Engineer: How does a binder grip a surface where small apolar side chains sit among aspartates? It has to cover the former without stranding the charges of the latter. The target is a DUF2190 family protein from Selenomonas ruminantium, and the binder is a nanobody.

Target sequence: MAKATFVQKGDNIDYTAAADIGYMDVVALTDRIGVALENIANGATGTVTLTGVFDFPAATGSGKALTVGEKVYWDATNSVITPTATDNIFAGYAVAAKTAAGTTARVRIG

Starting nanobody: DVQLQESGGGLVQAGGSLRLSCAASGSISGFYMVGWWRQAPGKEREFVARIRTSGSIKLADSVKGRFTISIDSAENTLALQMNRLKPEDTAVYYCFASVNRAYWGQGTQVTVSS

Predicted starting complex, target first:
Amino acid sequence: MAKATFVQKGDNIDYTAAADIGYMDVVALTDRIGVALENIANGATGTVTLTGVFDFPAATGSGKALTVGEKVYWDATNSVITPTATDNIFAGYAVAAKTAAGTTARVRIG
Amino acid sequence: DVQLQESGGGLVQAGGSLRLSCAASGSISGFYMVGWWRQAPGKEREFVARIRTSGSIKLADSVKGRFTISIDSAENTLALQMNRLKPEDTAVYYCFASVNRAYWGQGTQVTVSS
């Protein structure tokens, strides 16, 4: 039977940047997003959090309103949070309502 | 900042081939997503092809079977091999990268004559 070994709590990970990453930038990973907790120079390793509630830029217009608890995604092409799942990265859940015209979404990532 | 520079555009006869290249600052194989979009005169910019860091590739239906997207990690470049070109492929082609945000190249003109 395979066993696991504890390494760390896992709120944060070590992330090696492929380009300069700024404090509070969204970091797109394979199937989720994180947020950089420090500036991370190209090729350097720094801290990215996988948990927490943050305000993100958000998609606007028809169909883009959010309700509390709604699953939301990161649109890596337009760099916004969206309720649209197709071809986007799971981000987390809305923790505040957003009107269709609203430009910011409050999201608990993870 | 990520800088993207396209090359390889030009004039080609219908049925011909062209290879676009995009040089990037940073380590392109580590970017979440890289790809190609294009824009014909009077039309909206449209998706052509992309590769994600997972290795997942997607192509637009209009180019499947004709275009191939690839990364050359040694040269740190993104390529688009375009075969069996049609006049409808005439457009400015843009290199795209998504890292911490979206980055776009300046574009390279591809013109396919009949």

Analyst: All structures and outcomes here are computed predictions, and real binding may differ. Numbering is sequential along each chain, with no antibody scheme. Initially, the binder's CDR1 rests on an apolar patch including target A18, A28 and I89, CDR2 offers positive charges to target D87, and CDR3 reaches target I21, D25 and A76.

Engineer: With that design as the incumbent, would the binder bind better or worse after M33->A in CDR1?

Analyst: Far worse, by prediction. M33 lies against target A76, and with alanine the binder cannot be placed reliably. A methyl group may be too small to support this arrangement.

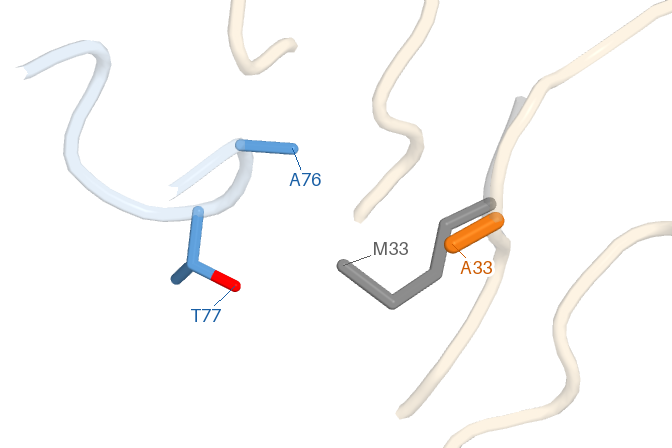
M33->A near target A76 and T77, with the old side chain gray, the new one orange and target residues blue. Here and below, any dashes link polar atoms that lie close in one sampled model; some don't hold up in repeat predictions, and the text doesn't count them.

Engineer: Is binding preserved, improved or reduced following F96->Y + N100->Q in CDR3?

Analyst: Greatly reduced, in the model. F96 leans on target T77, while N100 touches target I21 and hydrogen-bonds to D25. The variant has no dependable pose, and either the added hydroxyl or the longer amide could be responsible.

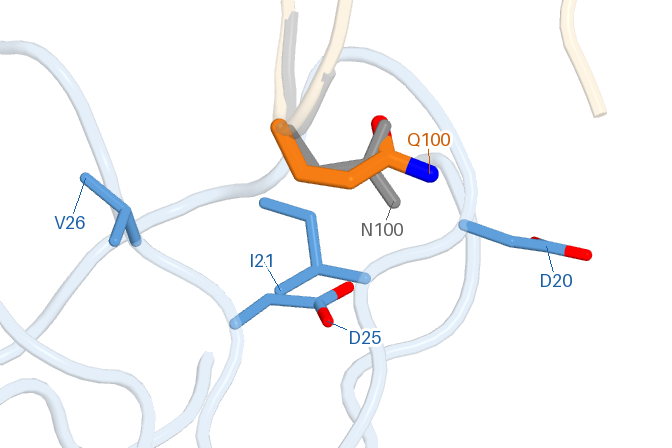
N100->Q beside target D20, I21, D25 and V26.

Engineer: Would K58->G in CDR2 be preferred over the incumbent?

Analyst: No, the incumbent is predicted to bind far better. K58 forms a salt bridge with target D87, whereas glycine makes no lasting contact. That charge pair probably matters, though glycine may also loosen the backbone.

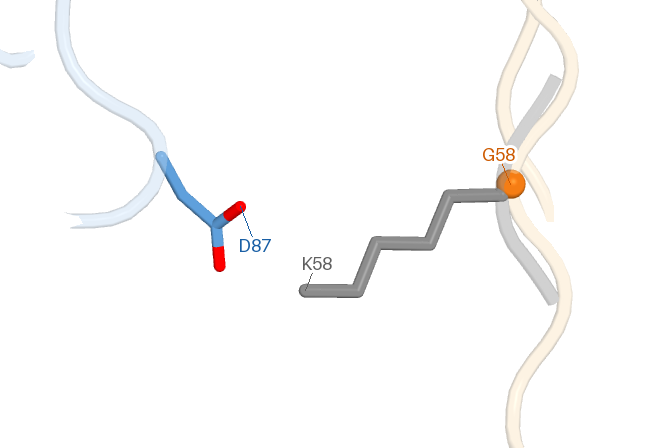
K58->G opposite target D87.

Engineer: After M33->H + R101->T, in CDR1 and CDR3, does the binder bind more or less avidly?

Analyst: Much less avidly, the prediction suggests. M33 contacts target A76 and R101 only grazes target S79. No trustworthy complex emerges with the smaller polar pair, so their effects cannot be separated.

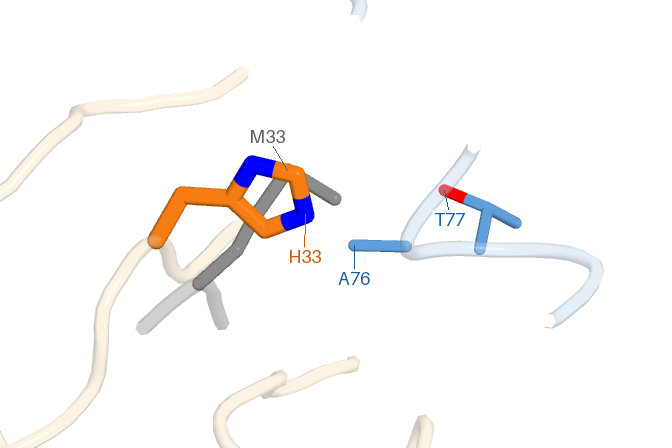
M33->H near target A76 and T77.

Engineer: Would binding be better or worse after S29->L + A102->M, in CDR1 and CDR3?

Analyst: Better, as modelled, and both are carried forward. Binder position 29 has no stable contact before or after. A102 has a backbone hydrogen bond with target S79, while the longer M102 settles against target T77. Elsewhere, binder D1 gains a hydrogen bond to the backbone of target D20 despite their like charges, and binder S27 and M33 lose their hold on target A18 and A76. Neither replacement can be credited alone.

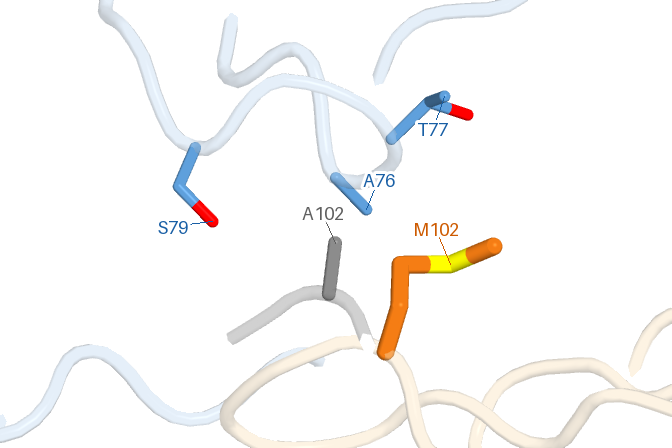
A102->M beside target A76, T77 and S79.

Engineer: Is binding preserved, improved or reduced following S27->Y + Y32->M in CDR1?

Analyst: Sharply reduced, by prediction. S27 now only brushes target A18, but Y32 covers target A28, L29 and I89. The variant finds no reliable placement. Flexible methionine may substitute poorly for a flat ring, though added bulk at 27 could also hurt.

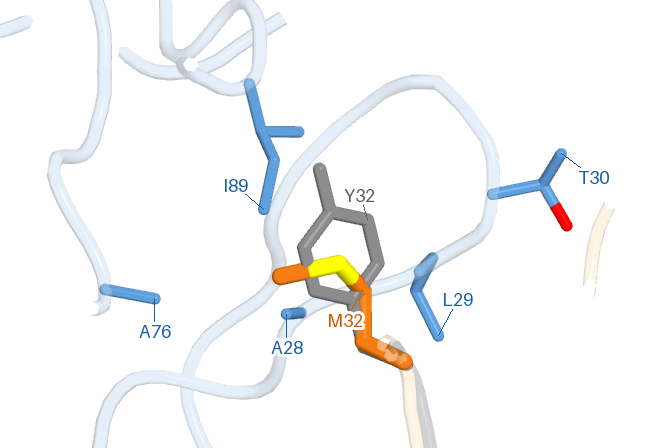
Y32->M among target A28, L29, T30, A76 and I89.

Engineer: Would V99->A + M102->A in CDR3 be preferred?

Analyst: No, the incumbent is expected to bind far better. V99 shares a backbone hydrogen bond with target A28, and M102 rests on target T77. Both alanines merely skim the surface, and contacts gained elsewhere with target A76 and D87 do not compensate. A side chain may help hold its own backbone in position to bond.

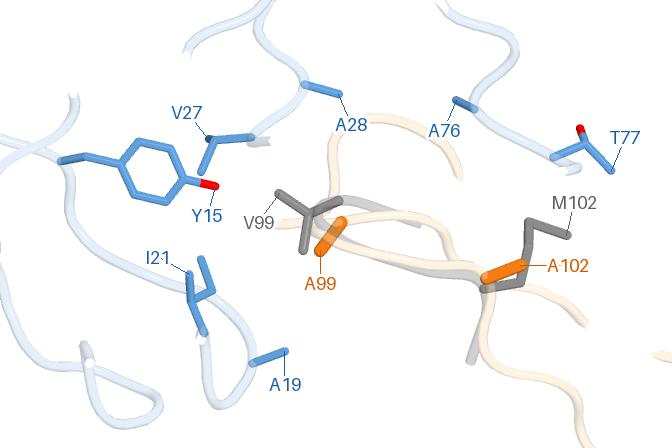
V99->A + M102->A with target Y15, V27, A28, A76 and T77.

Engineer: After V99->A + N100->Q in CDR3, is binding more or less avid?

Analyst: Far less avid, in the model, with no credible pose. Next to the V99 backbone bond, N100 hydrogen-bonds to target D25 and the backbone of D20. Both replacements have appeared in other losing pairs, but neither is isolated.

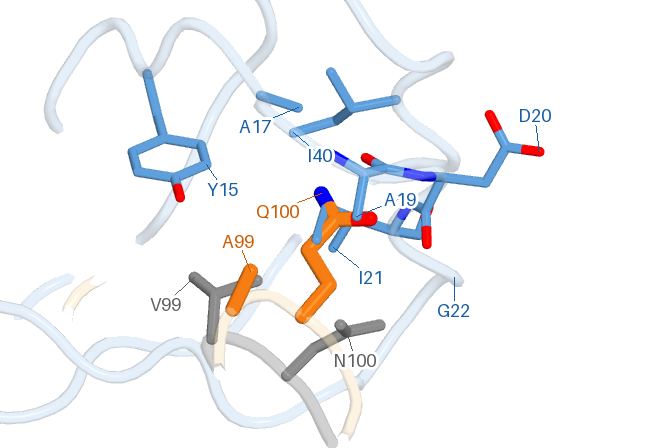
V99->A + N100->Q laid onto the incumbent's pose, near target Y15, A19, D20 and I21.

Engineer: Would the binder do better or worse with G30->S + N100->G, in CDR1 and CDR3?

Analyst: Much worse, the prediction indicates, and its placement becomes uncertain. G30 has only glancing contact with target Y15 and A18. Removing the hydrogen-bonding amide of N100 is a plausible cause, although serine could also restrict CDR1.

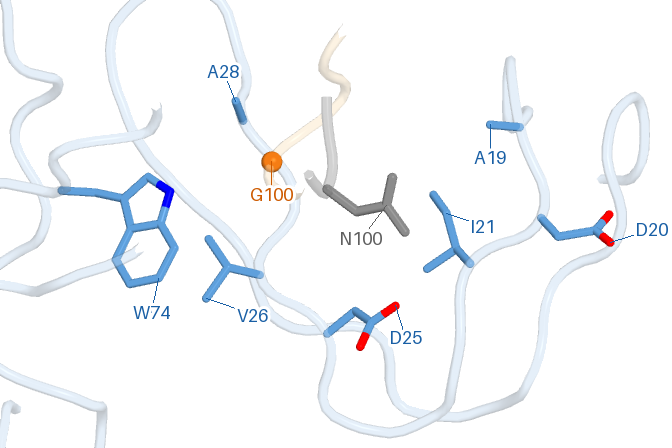
N100->G near target D20, I21 and D25.

Engineer: Is binding preserved, improved or reduced following F31->W + Y32->S in CDR1?

Analyst: Predicted binding is greatly reduced. F31 sits on target A18, and Y32 spans target A28, L29 and I89. With one ring enlarged and the other removed, no convincing complex remains to show which matters more.

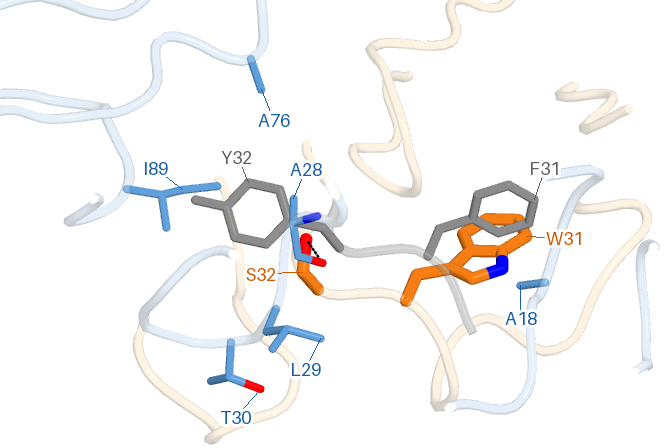
F31->W + Y32->S with target A18, A28, L29 and I89.

Engineer: Would Y32->R alone be preferred over the incumbent?

Analyst: No, the incumbent's computed binding is far better. Arginine gives no settled pose. The apolar patch at target A28, L29 and I89 presumably suits an aromatic face better than a charge that is costly to bury.

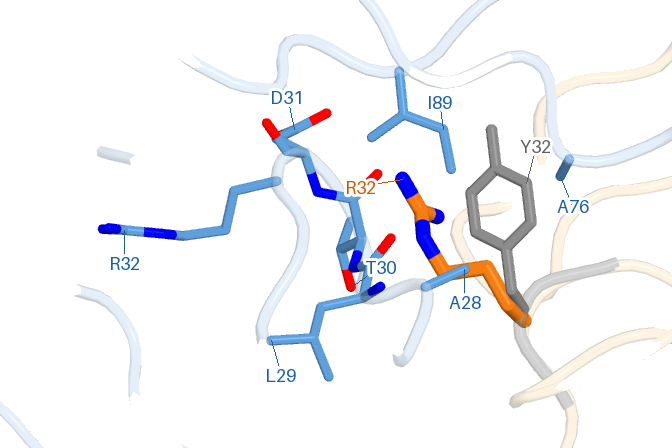
Y32->R laid onto the incumbent's pose, near target A28, L29, T30 and I89.

Engineer: After T53->I + K58->V in CDR2, does the binder bind more or less avidly?

Analyst: Less avidly, by prediction. I53 packs against target T30, which threonine hardly reaches, but V58 gives up the salt bridge to target D87. The lost charge pair seems to outweigh the new packing, in keeping with K58->G.

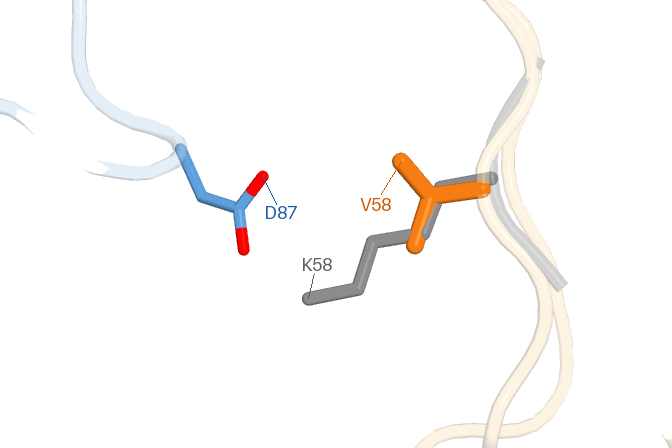
K58->V opposite target D87.

Engineer: Would binding be better or worse after R52->K + V99->L, in CDR2 and CDR3?

Analyst: Better, in the model, making this the incumbent. R52 hydrogen-bonds to the backbone of target D87, whereas K52 has no persistent contact. L99 keeps the backbone bond to target A28 and adds packing on V27, while binder Y32 slips off target L29. Leucine's longer apolar reach may explain the gain, but it is not tested alone.

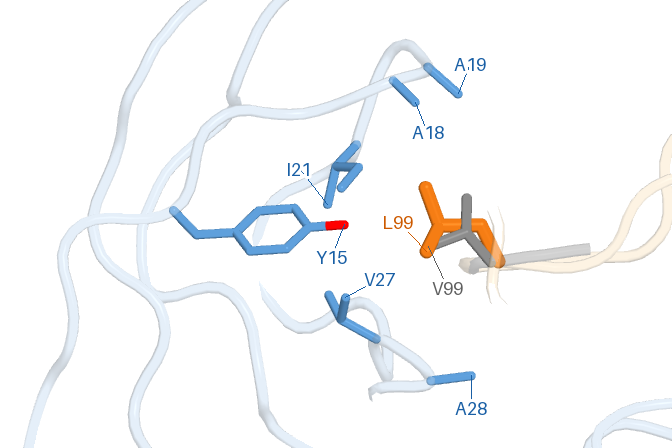
V99->L among target Y15, A18, V27 and A28.

Engineer: Is binding preserved, improved or reduced following S98->Y in CDR3?

Analyst: Improved, by prediction, and Y98 is kept. Serine scarcely meets target A76, while tyrosine covers target A28 and A76 and hydrogen-bonds to W74. The ring likely fills space over the small alanines while presenting its hydroxyl. Binder Y32 trades target A76 for L29. The gain comes despite binder R50 losing its salt bridge to target D87 and binder M102 its packing on target T77.

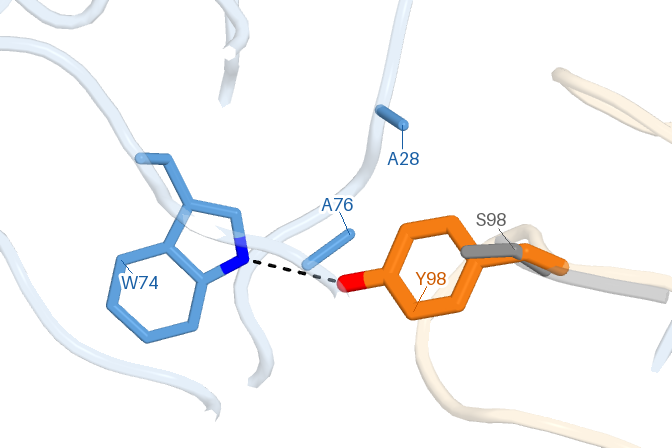
S98->Y with target A28, W74 and A76.

Engineer: Would N100->K in CDR3 be preferred for engaging the target?

Analyst: No, the incumbent is predicted to bind far better. Lysine still touches target I21 and forms a salt bridge with D25, but loses the hydrogen bond to the D20 backbone. A short amide serving both partners apparently fits better than a complementary charge.

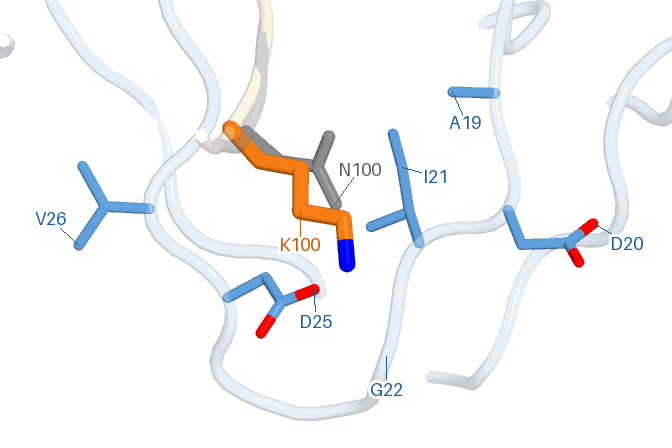
N100->K beside target D20, I21 and D25.

Engineer: After F31->W + Y98->F, in CDR1 and CDR3, is binding more or less avid?

Analyst: Much less avid, as modelled. F98 keeps the packing on target A28 and A76 but cannot hydrogen-bond to W74. Binder position 31 shifts from target A18 to A19, and binder D1 loses its bond to the backbone of target D20. The missing hydroxyl, the larger ring or both may be at fault.

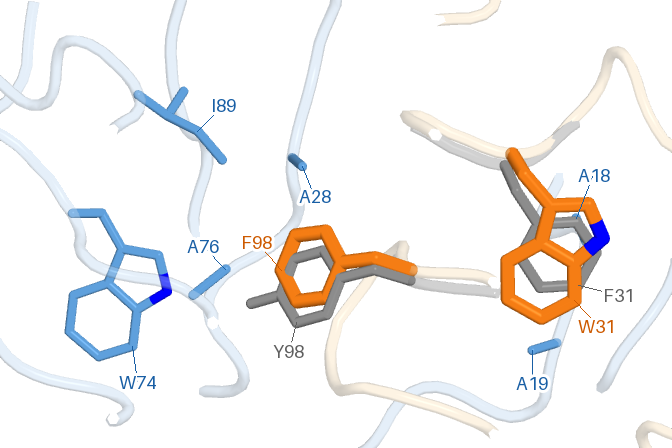
F31->W + Y98->F with target A18, A19, A28, W74 and A76.

Engineer: Would the binder bind better or worse after Y98->L + L99->I in CDR3?

Analyst: Far worse, by prediction. L98 retains target A76 but loses A28 and W74. Position 99 keeps its backbone bond, yet isoleucine, branching nearer the backbone, meets target Y15, whereas the incumbent's leucine now meets A18. Binder K58 also loses packing on target D87. The cost may be shared.

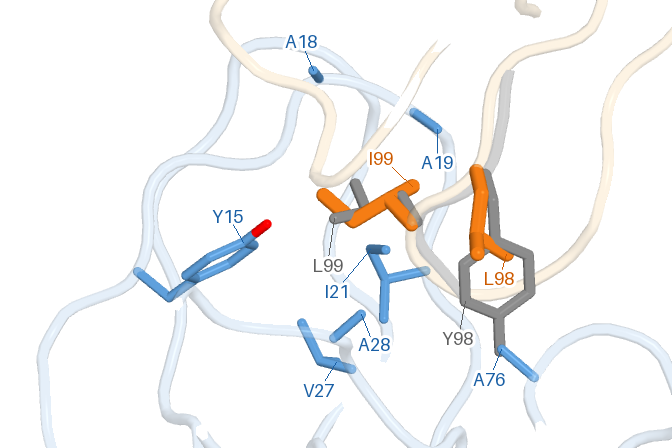
Y98->L + L99->I with target Y15, A18, A28 and A76.

Engineer: Is binding preserved, improved or reduced following Y98->V alone?

Analyst: Reduced, in the model. Valine just grazes target A76, without the A28 packing or the W74 hydrogen bond. Binder M102 regains target T77, but that apparently cannot replace tyrosine's reach.

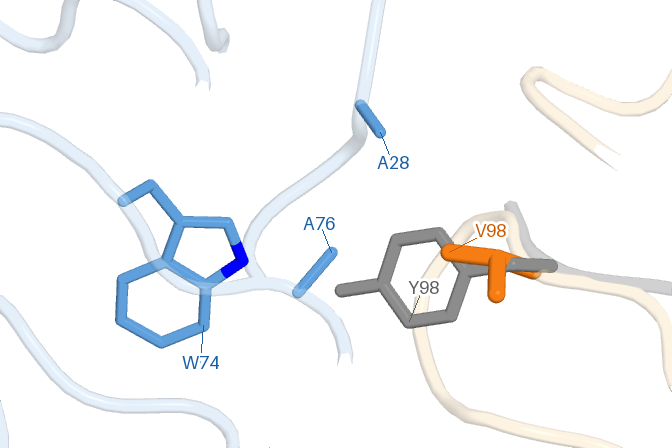
Y98->V with target A28, W74 and A76.

Engineer: Would F31->Y + Y32->S in CDR1 be preferred over the incumbent?

Analyst: No, the incumbent is expected to bind far better. Y31 still rests on target A18. S32 touches target A28 and hydrogen-bonds to the L29 backbone, but loses packing on L29 and I89. The missing ring is the likelier cause, given the other replacements at 32.

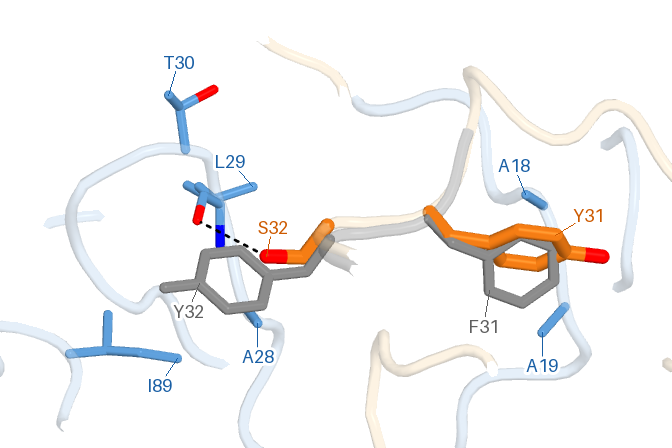
F31->Y + Y32->S with target A18, A28, L29 and I89.

Engineer: Which design is best overall?

Analyst: The one carrying S29->L + R52->K + S98->Y + V99->L + A102->M. It has a confidently modelled interface and is predicted to bind far better than the start.

Final sequence: DVQLQESGGGLVQAGGSLRLSCAASGSILGFYMVGWWRQAPGKEREFVARIKTSGSIKLADSVKGRFTISIDSAENTLALQMNRLKPEDTAVYYCFAYLNRMYWGQGTQVTVSS

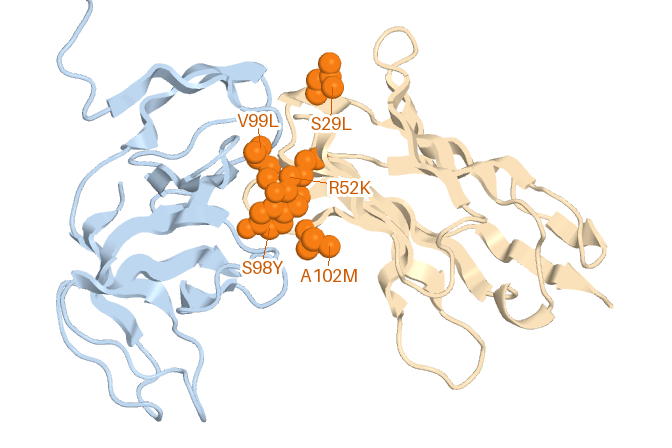
The final complex, with the target pale blue, the binder pale orange and side chains that differ from the start as orange spheres.

Engineer: What does this target want from a binder?

Analyst: The predictions favor rings over its apolar patch, with well-placed polar partners around them. In CDR3, that means tyrosine at 98 to cover target A28 and A76 and bond to W74, leucine at 99 with its backbone paired to target A28, and asparagine at 100 to link target D20 and D25. In CDR1, they favor Y32 across target A28, L29 and I89, with F31 on target A18. In CDR2, they favor K58 paired with target D87. Binder L29, K52, L99 and M102 arrive in pairs, so their individual worth is uncertain.

They disfavor removing the ring at binder position 32 or 98, removing the charge at 58, and shrinking M33 to alanine. Variants with tryptophan at 31 or alanine at 99 also lose, though always alongside another replacement. Every variant that replaces N100 fares far worse, even the one that gains a salt bridge.